Client: The target is a TonB C-terminal domain-containing protein from Rhodanobacteraceae.

Target sequence: MSPQQQQQFRCEQTREQIQQQLSNKVKSPSDEANLKSLRESERISCAPPLVSPPASAAAMPAKYPAQAMRQHHQGVVIVQVELAADGSVTGDSVYQSSGFLDLDRSAMEAVRGWHFDTRLGLSLRVPVRFNLAN

Starting minibinder: SLTREEQIEATRDRLAFLTREYRLMRKDPEATADDYKFLRSQVREAKRKAAKVNNELYEIAVSLEKLILEALARLAAAAQ

Computed backbone of the complex, before any changes:
Amino acid sequence: MSPQQQQQFRCEQTREQIQQQLSNKVKSPSDEANLKSLRESERISCAPPLVSPPASAAAMPAKYPAQAMRQHHQGVVIVQVELAADGSVTGDSVYQSSGFLDLDRSAMEAVRGWHFDTRLGLSLRVPVRFNLAN
Amino acid sequence: SLTREEQIEATRDRLAFLTREYRLMRKDPEATADDYKFLRSQVREAKRKAAKVNNELYEIAVSLEKLILEALARLAAAAQ
């Protein structure tokens, strides 16, 4: 079993344990502490999947800011997106900065117009690349 | 999975980056209100993370956000 498969298995086990805890009708302080610990473990083991930019990214690419071009800023922004059921973006945040605020902003503005495949879930991570072609 | 100490260091590095971006933006005559609003949004996120791990970092984020709000107020006054 690959490390990625092991992480997914731990994520699914943690989520199953949470469901079992929520189905219990006894709500003691130790039950609440256990649930809190399980939710923390869920956040660690269930990181949003990293996906390639969707087809809509080609139609609505991130704009390379003019100031970034003049200053030779390059890099990759990883954006975390929250999705509606139709794949439209309802929330976004910088998961990993490019190291340049102008690139980070352009990436977030672009992903807000993209549509994602929801088969992997409603919380995803997507890289947005800024390279100078010359 | 980051330890608490790694979370503190990451938040410190993020706030240092945002502080440098503020200083560059302050010197840029072409900086707009939208530029400062985006910077503020990043500082607010760093502030929420700092609140969970380190009071000194939280206060740095609060002070930086105050400076950004003052810059926004100056731009709004100049536009009127």

Consultant: The structures and binding effects here are all model predictions, so experiments might show something different.

Client: What happens with F17→I + E21→L + L39→V + E45→D in the binder?

Consultant: Predicted binding is greatly reduced. In the starting design, F17 on helix 1 rests against the target's G99, F100 and L101, while E21 and helix 2's L39 also meet L101. E45 only grazes target S93 and V94. The variant has no reliable placement on the target. Reshaping so much around L101 may spoil the hydrophobic fit, but no single mutation can be blamed. The start remains the working design.

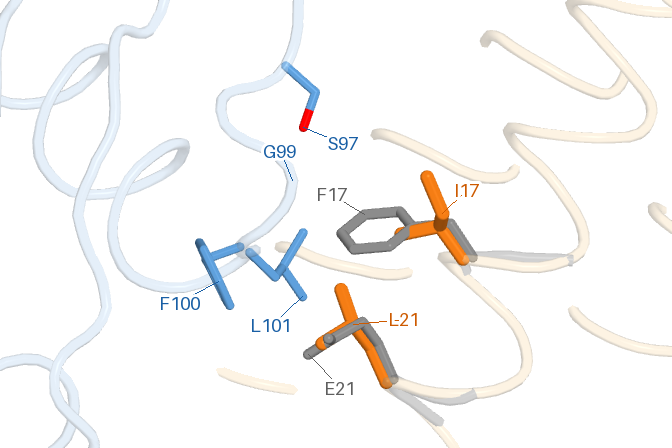
F17→I and E21→L near target S97, G99, F100 and L101, with old side chains gray, new ones orange and target residues blue. Dashes in these pictures mark polar contacts in a single prediction; the discussion ignores those that don't recur across predictions.

Client: What about D34→Y, on helix 2?

Consultant: It reduces predicted binding. D34 lightly touches the target's R105, and with tyrosine the binder's position becomes uncertain. Replacing a small acid with a bulky neutral ring may remove a useful attraction to that arginine.

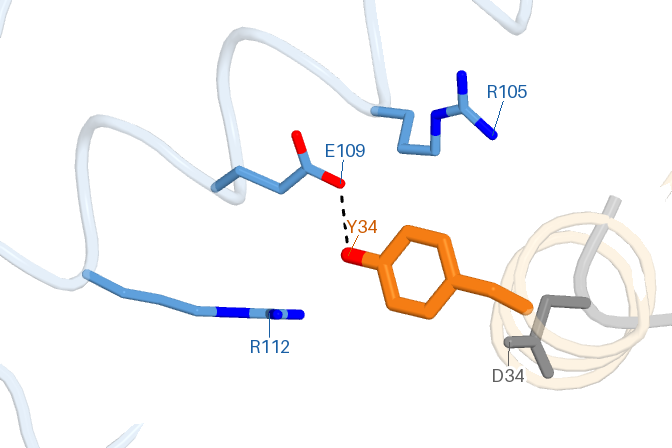
D34→Y with target R105, E109 and R112.

Client: And E21→A by itself?

Consultant: Predicted binding is essentially unchanged. Alanine lies against target L101 just as glutamate does, which suggests that this contact needs neither the charge nor the length. The working design keeps E21.

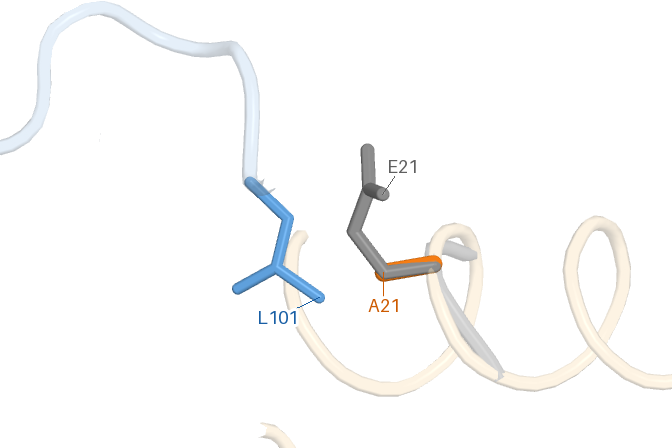
E21→A beside target L101.

Client: How does R14→E fare?

Consultant: Predicted binding is sharply reduced, and no dependable bound arrangement emerges. R14, on helix 1, only brushes the target's S97 and D104. However, the mutation reverses a charge near that aspartate, plausibly turning attraction into repulsion. Charges can matter even where contact is light.

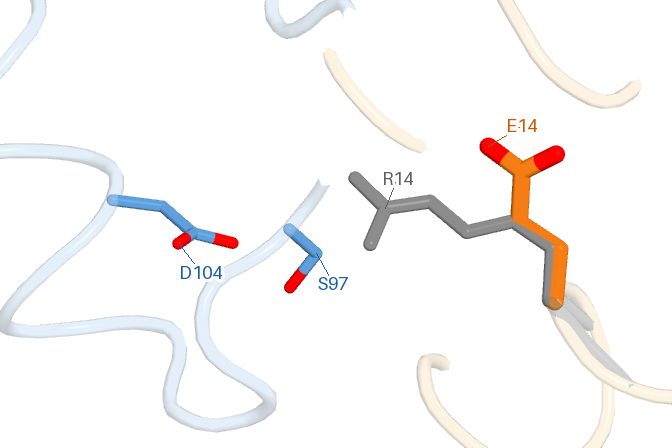
R14→E with target S97 and D104.

Client: What does D34→E do?

Consultant: It leaves predicted binding about the same. The faint contact with target R105 becomes a hydrogen bond from the binder's backbone, with no evident gain, so D34 stays. Taken with the tyrosine result, this suggests that either acid suits the spot.

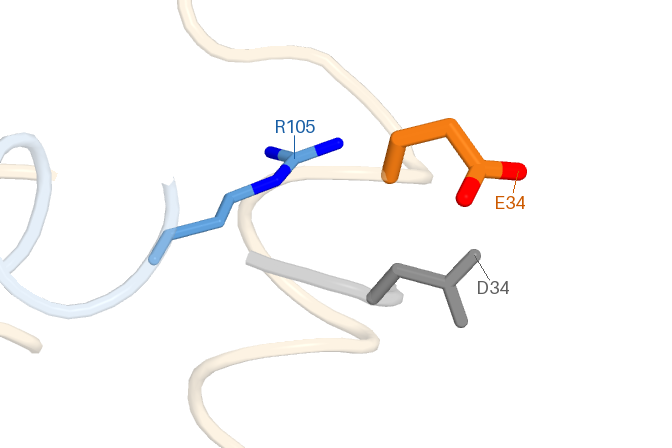
D34→E beside target R105.

Client: Suppose the step is E21→F + E45→Y?

Consultant: Then predicted binding is much reduced. E21 sits against target L101 and E45 skims the strand at S93 and V94, but with both rings in place the binder finds no convincing position. Crowding is a possible cause, though it could arise at either site.

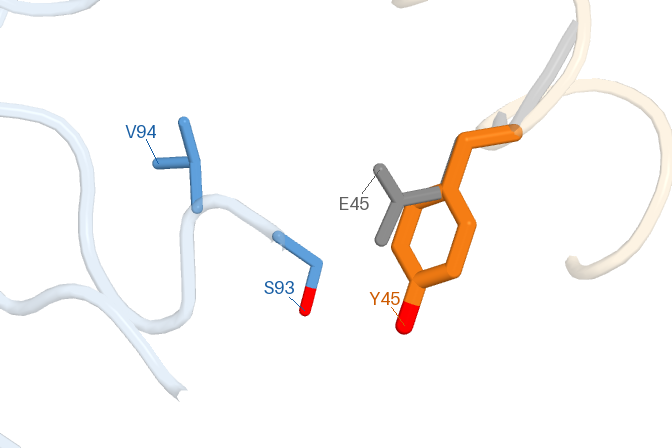
E45→Y near target S93 and V94.

Client: What comes of A10→L + E21→S?

Consultant: Predicted binding is greatly improved, and this becomes the working design. The binder shifts on the target. Serine keeps position 21's contact with target L101, while position 10, also on helix 1, makes no consistent target contact before or after. A small residue at 21 may let the binder settle differently, and leucine may support the helix. Since alanine at 21 alone makes no difference, shrinking that side chain is unlikely to be the whole story, and the credit goes to the pair.

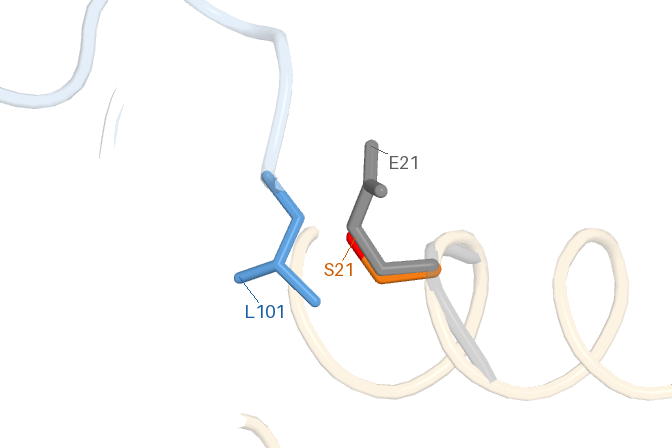
E21→S beside target L101.

Client: From there, how about E9→R?

Consultant: This one reduces predicted binding. Neither side chain holds a lasting contact with the target from this spot on helix 1, so the contacts offer no explanation. E9 is retained.

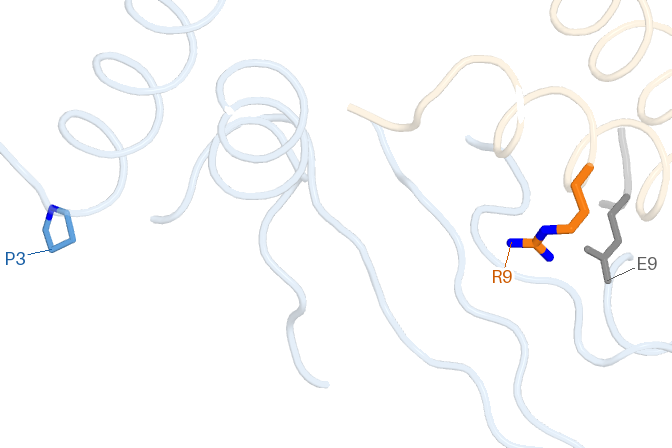
E9→R near target P3.

Client: What is the effect of F38→M?

Consultant: Predicted binding is heavily reduced. F38 reaches from helix 2 into a helical patch of the target around L101, R105 and M108, and with methionine the complex is no longer well defined. Both residues are hydrophobic, so the broad, rigid shape of the ring probably matters.

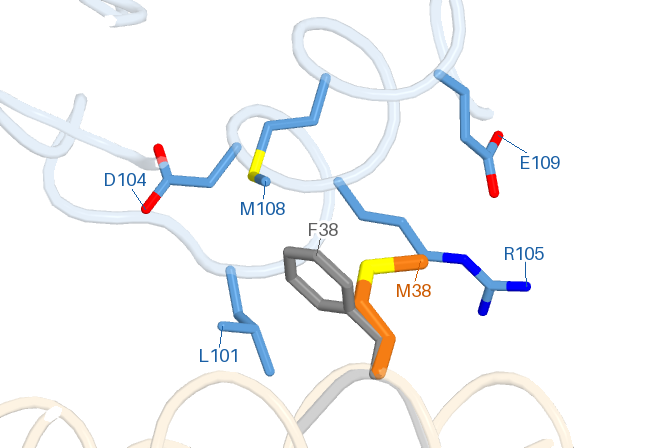
F38→M among target L101, D104, R105, M108 and E109.

Client: And T11→I?

Consultant: Predicted binding is improved, so I11 joins the working design. Neither residue engages the target consistently. Isoleucine might help helix 1 pack within the binder, but the interface contacts do not account for the gain.

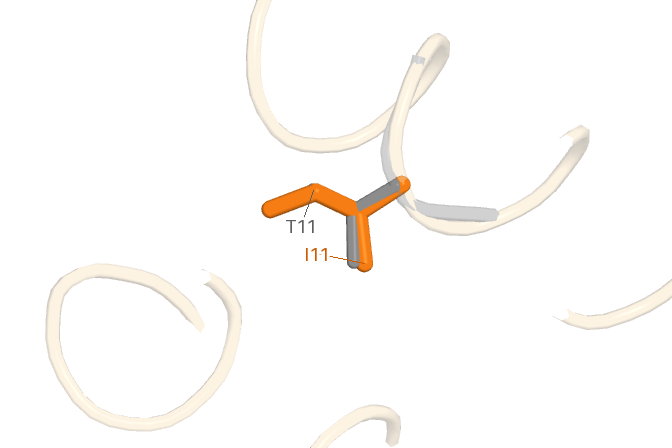
T11→I, with no target residue close enough to show.

Client: How does D28→N + E45→R + K52→R + E70→R turn out?

Consultant: The combination reduces predicted binding and is dropped. Position 28, in a binder loop, keeps its hydrogen bond to target Q67. R45 goes beyond glutamate's light touch, lying against target S93 and hydrogen bonding to the backbone of D92. Positions 52 and 70 stay without regular target contact. Added contacts evidently do not guarantee a gain, although the loss cannot be assigned to any one mutation.

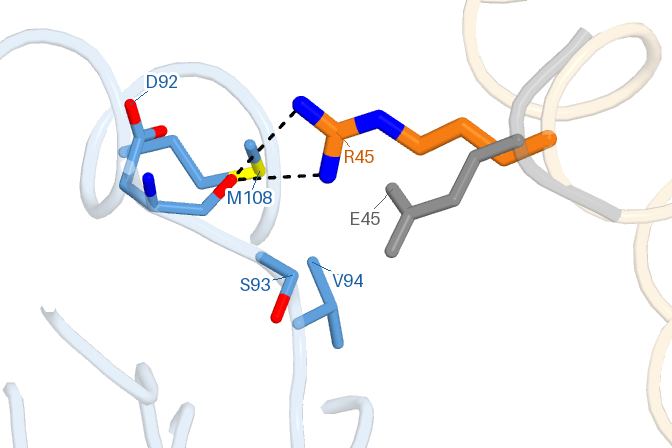
E45→R with target D92, S93, V94 and M108.

Client: What about T19→S + R26→M + D28→N + R74→E?

Consultant: Predicted binding is effectively unchanged. N28 preserves the hydrogen bond to target Q67, as an amide readily can, and the other mutated positions have no stable target contact either way. The binder's F38 picks up contact with target D104, without an overall benefit. None of these mutations is kept from this step.

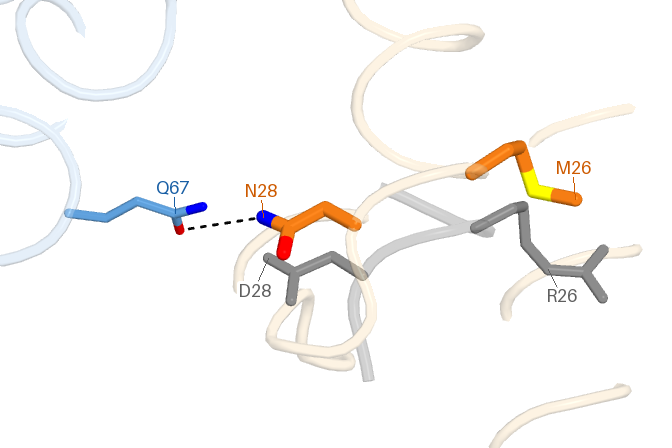
D28→N and R26→M, shown with target Q67.

Client: And S1→Y + T3→H + D28→S + Q42→W?

Consultant: That greatly reduces predicted binding, leaving no trustworthy pose. Beforehand, S1 and T3 make no persistent target contact, D28 hydrogen bonds to target Q67, and Q42 on helix 2 just reaches target V94 and M108. Tryptophan may be too large there, or serine too short to reach Q67, but this step cannot separate the causes.

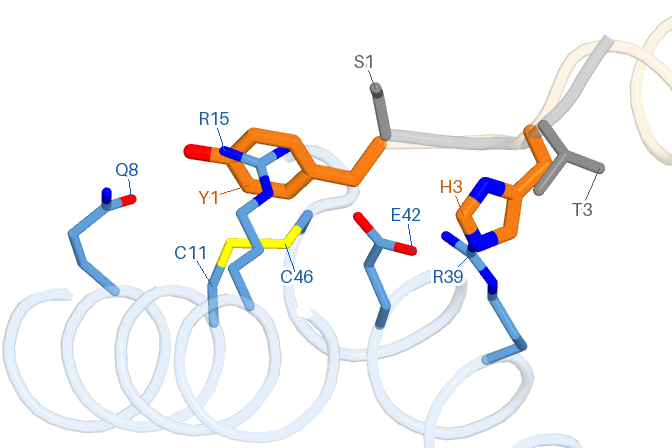
S1→Y and T3→H with target Q8, C11, R15, R39, E42 and C46.

Client: What does Y36→F give?

Consultant: Predicted binding is reduced. The mutation removes just a hydroxyl from a helix 2 residue, and neither ring is in regular contact with the target. Any effect is presumably indirect. Y36 stays.

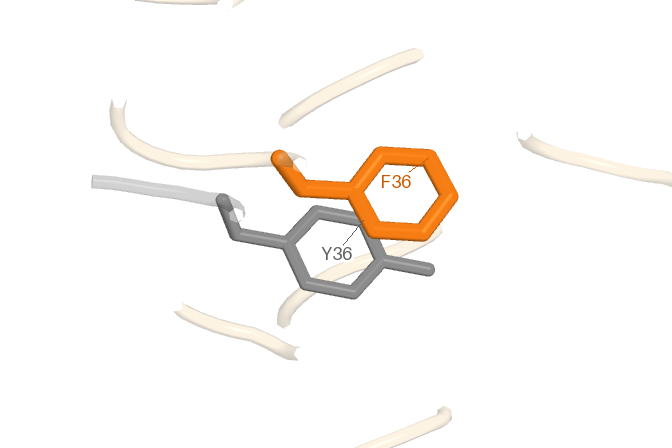
Y36→F, with no target residue near enough to draw.

Client: How about Q42→I?

Consultant: It strongly reduces predicted binding. Glutamine's slight contact with target V94 and M108 gives way to a complex with no clear arrangement. Hydrophobic neighbors might seem to invite isoleucine, but both it and the tryptophan-containing variant fare badly. The site may need a slender, flexible, polar side chain.

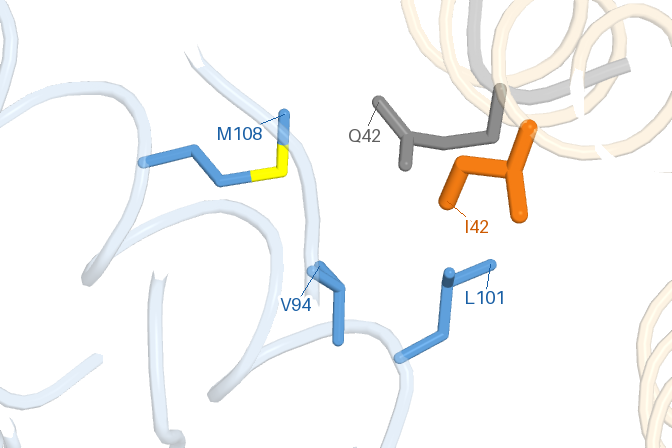
Q42→I with target V94, L101 and M108.

Client: And N55→R, on helix 3?

Consultant: Predicted binding is more or less unchanged, which fits a position where neither residue holds on to the target. The working design keeps N55.

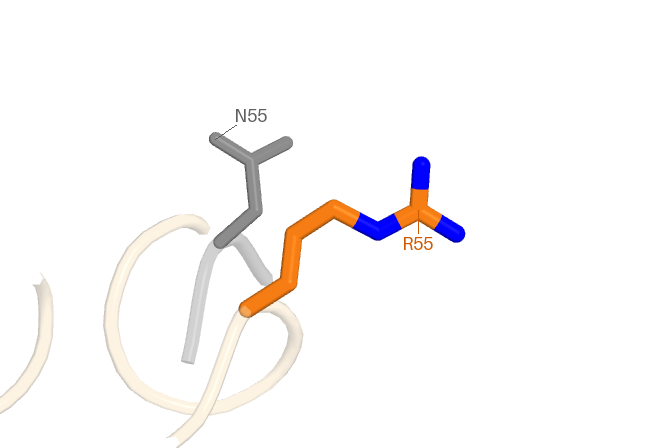
N55→R, with no target residue close enough to appear.

Client: What happens with D28→N + Y36→F together?

Consultant: Predicted binding comes out roughly unchanged, and the pair is not adopted. The hydrogen bond to target Q67 fades to a glancing contact, and position 36 still has no steady partner on the target. Because Y36→F alone is unfavorable, N28 appears to offset it, though the contacts do not show how.

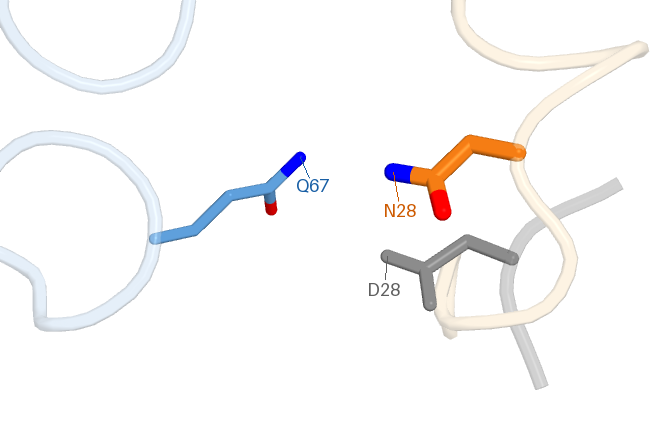
D28→N beside target Q67.

Client: What about E6→M?

Consultant: Predicted binding is reduced, so E6 remains. Methionine on helix 1 lies against the target's R39 and R43, where glutamate has no consistent contact. That packing may be a poor trade for losing a negative charge near an arginine-rich surface.

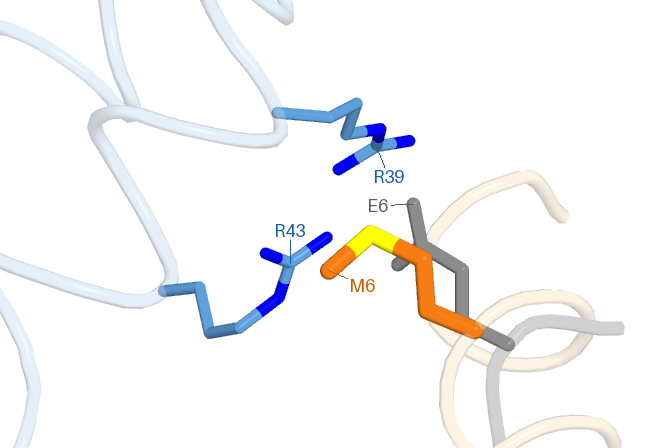
E6→M with target R39 and R43.

Client: And I8→V + D28→N + I68→T + L69→D?

Consultant: These improve predicted binding and are all carried forward. N28 only brushes target Q67 where aspartate makes a hydrogen bond, and the binder's F38 gains contact with target D104. Position 8 on helix 1 and positions 68 and 69 on helix 3 have no sustained target contact before or after. The binder may be adjusting its own packing, but the contacts do not settle it: the same F38 contact also appears in an earlier step with no gain.

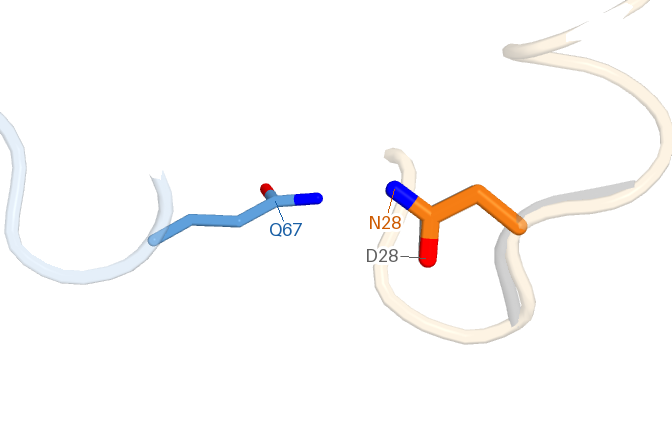
D28→N near target Q67.

Client: Which design is best overall?

Consultant: The one from that last step. Its predicted binding is greatly improved over the start, and its interface is modelled with confidence. It carries I8→V + A10→L + T11→I + E21→S + D28→N + I68→T + L69→D.

Final sequence: SLTREEQVELIRDRLAFLTRSYRLMRKNPEATADDYKFLRSQVREAKRKAAKVNNELYEIAVSLEKLTDEALARLAAAAQ

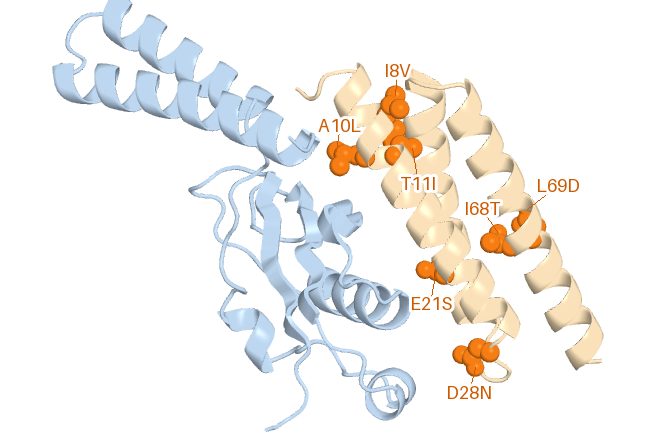
The whole final complex, with the target pale blue, the binder pale orange and side chains that differ from the start as orange spheres.

Client: So what does this target want from a binder?

Consultant: The predictions favor a hydrophobic core built around the target's L101. The binder's F17 covers target S97, G99, F100 and L101, and its F38 fits against L101, D104, R105 and M108, with S21 and L39 also meeting L101. The case for an aromatic ring is clearest at 38, since F17 and L39 are only changed in combination. Small residues suit position 21.

Around that core, they favor complementary charges. In the final model, binder D35 forms a salt bridge with target R105, E30 with R70, and E6 with R10. An acid at binder position 34 and arginine at 14, which now rests on target V94, are also preferred.

The binder's N-terminal end supplies another patch in that model. S1 hydrogen bonds through its backbone to target R10 and I44, L2 meets target Q7, and E6, E9 and L10 gather around target P3. Isoleucine is favored over threonine at binder position 11, despite having no steady target contact.

The predictions argue against reversing the binder's charge at 9 or 14, putting methionine at 6 or 38, or placing tyrosine at 34. They also disfavor large hydrophobic replacements for Q42 and, more tentatively, for position 21.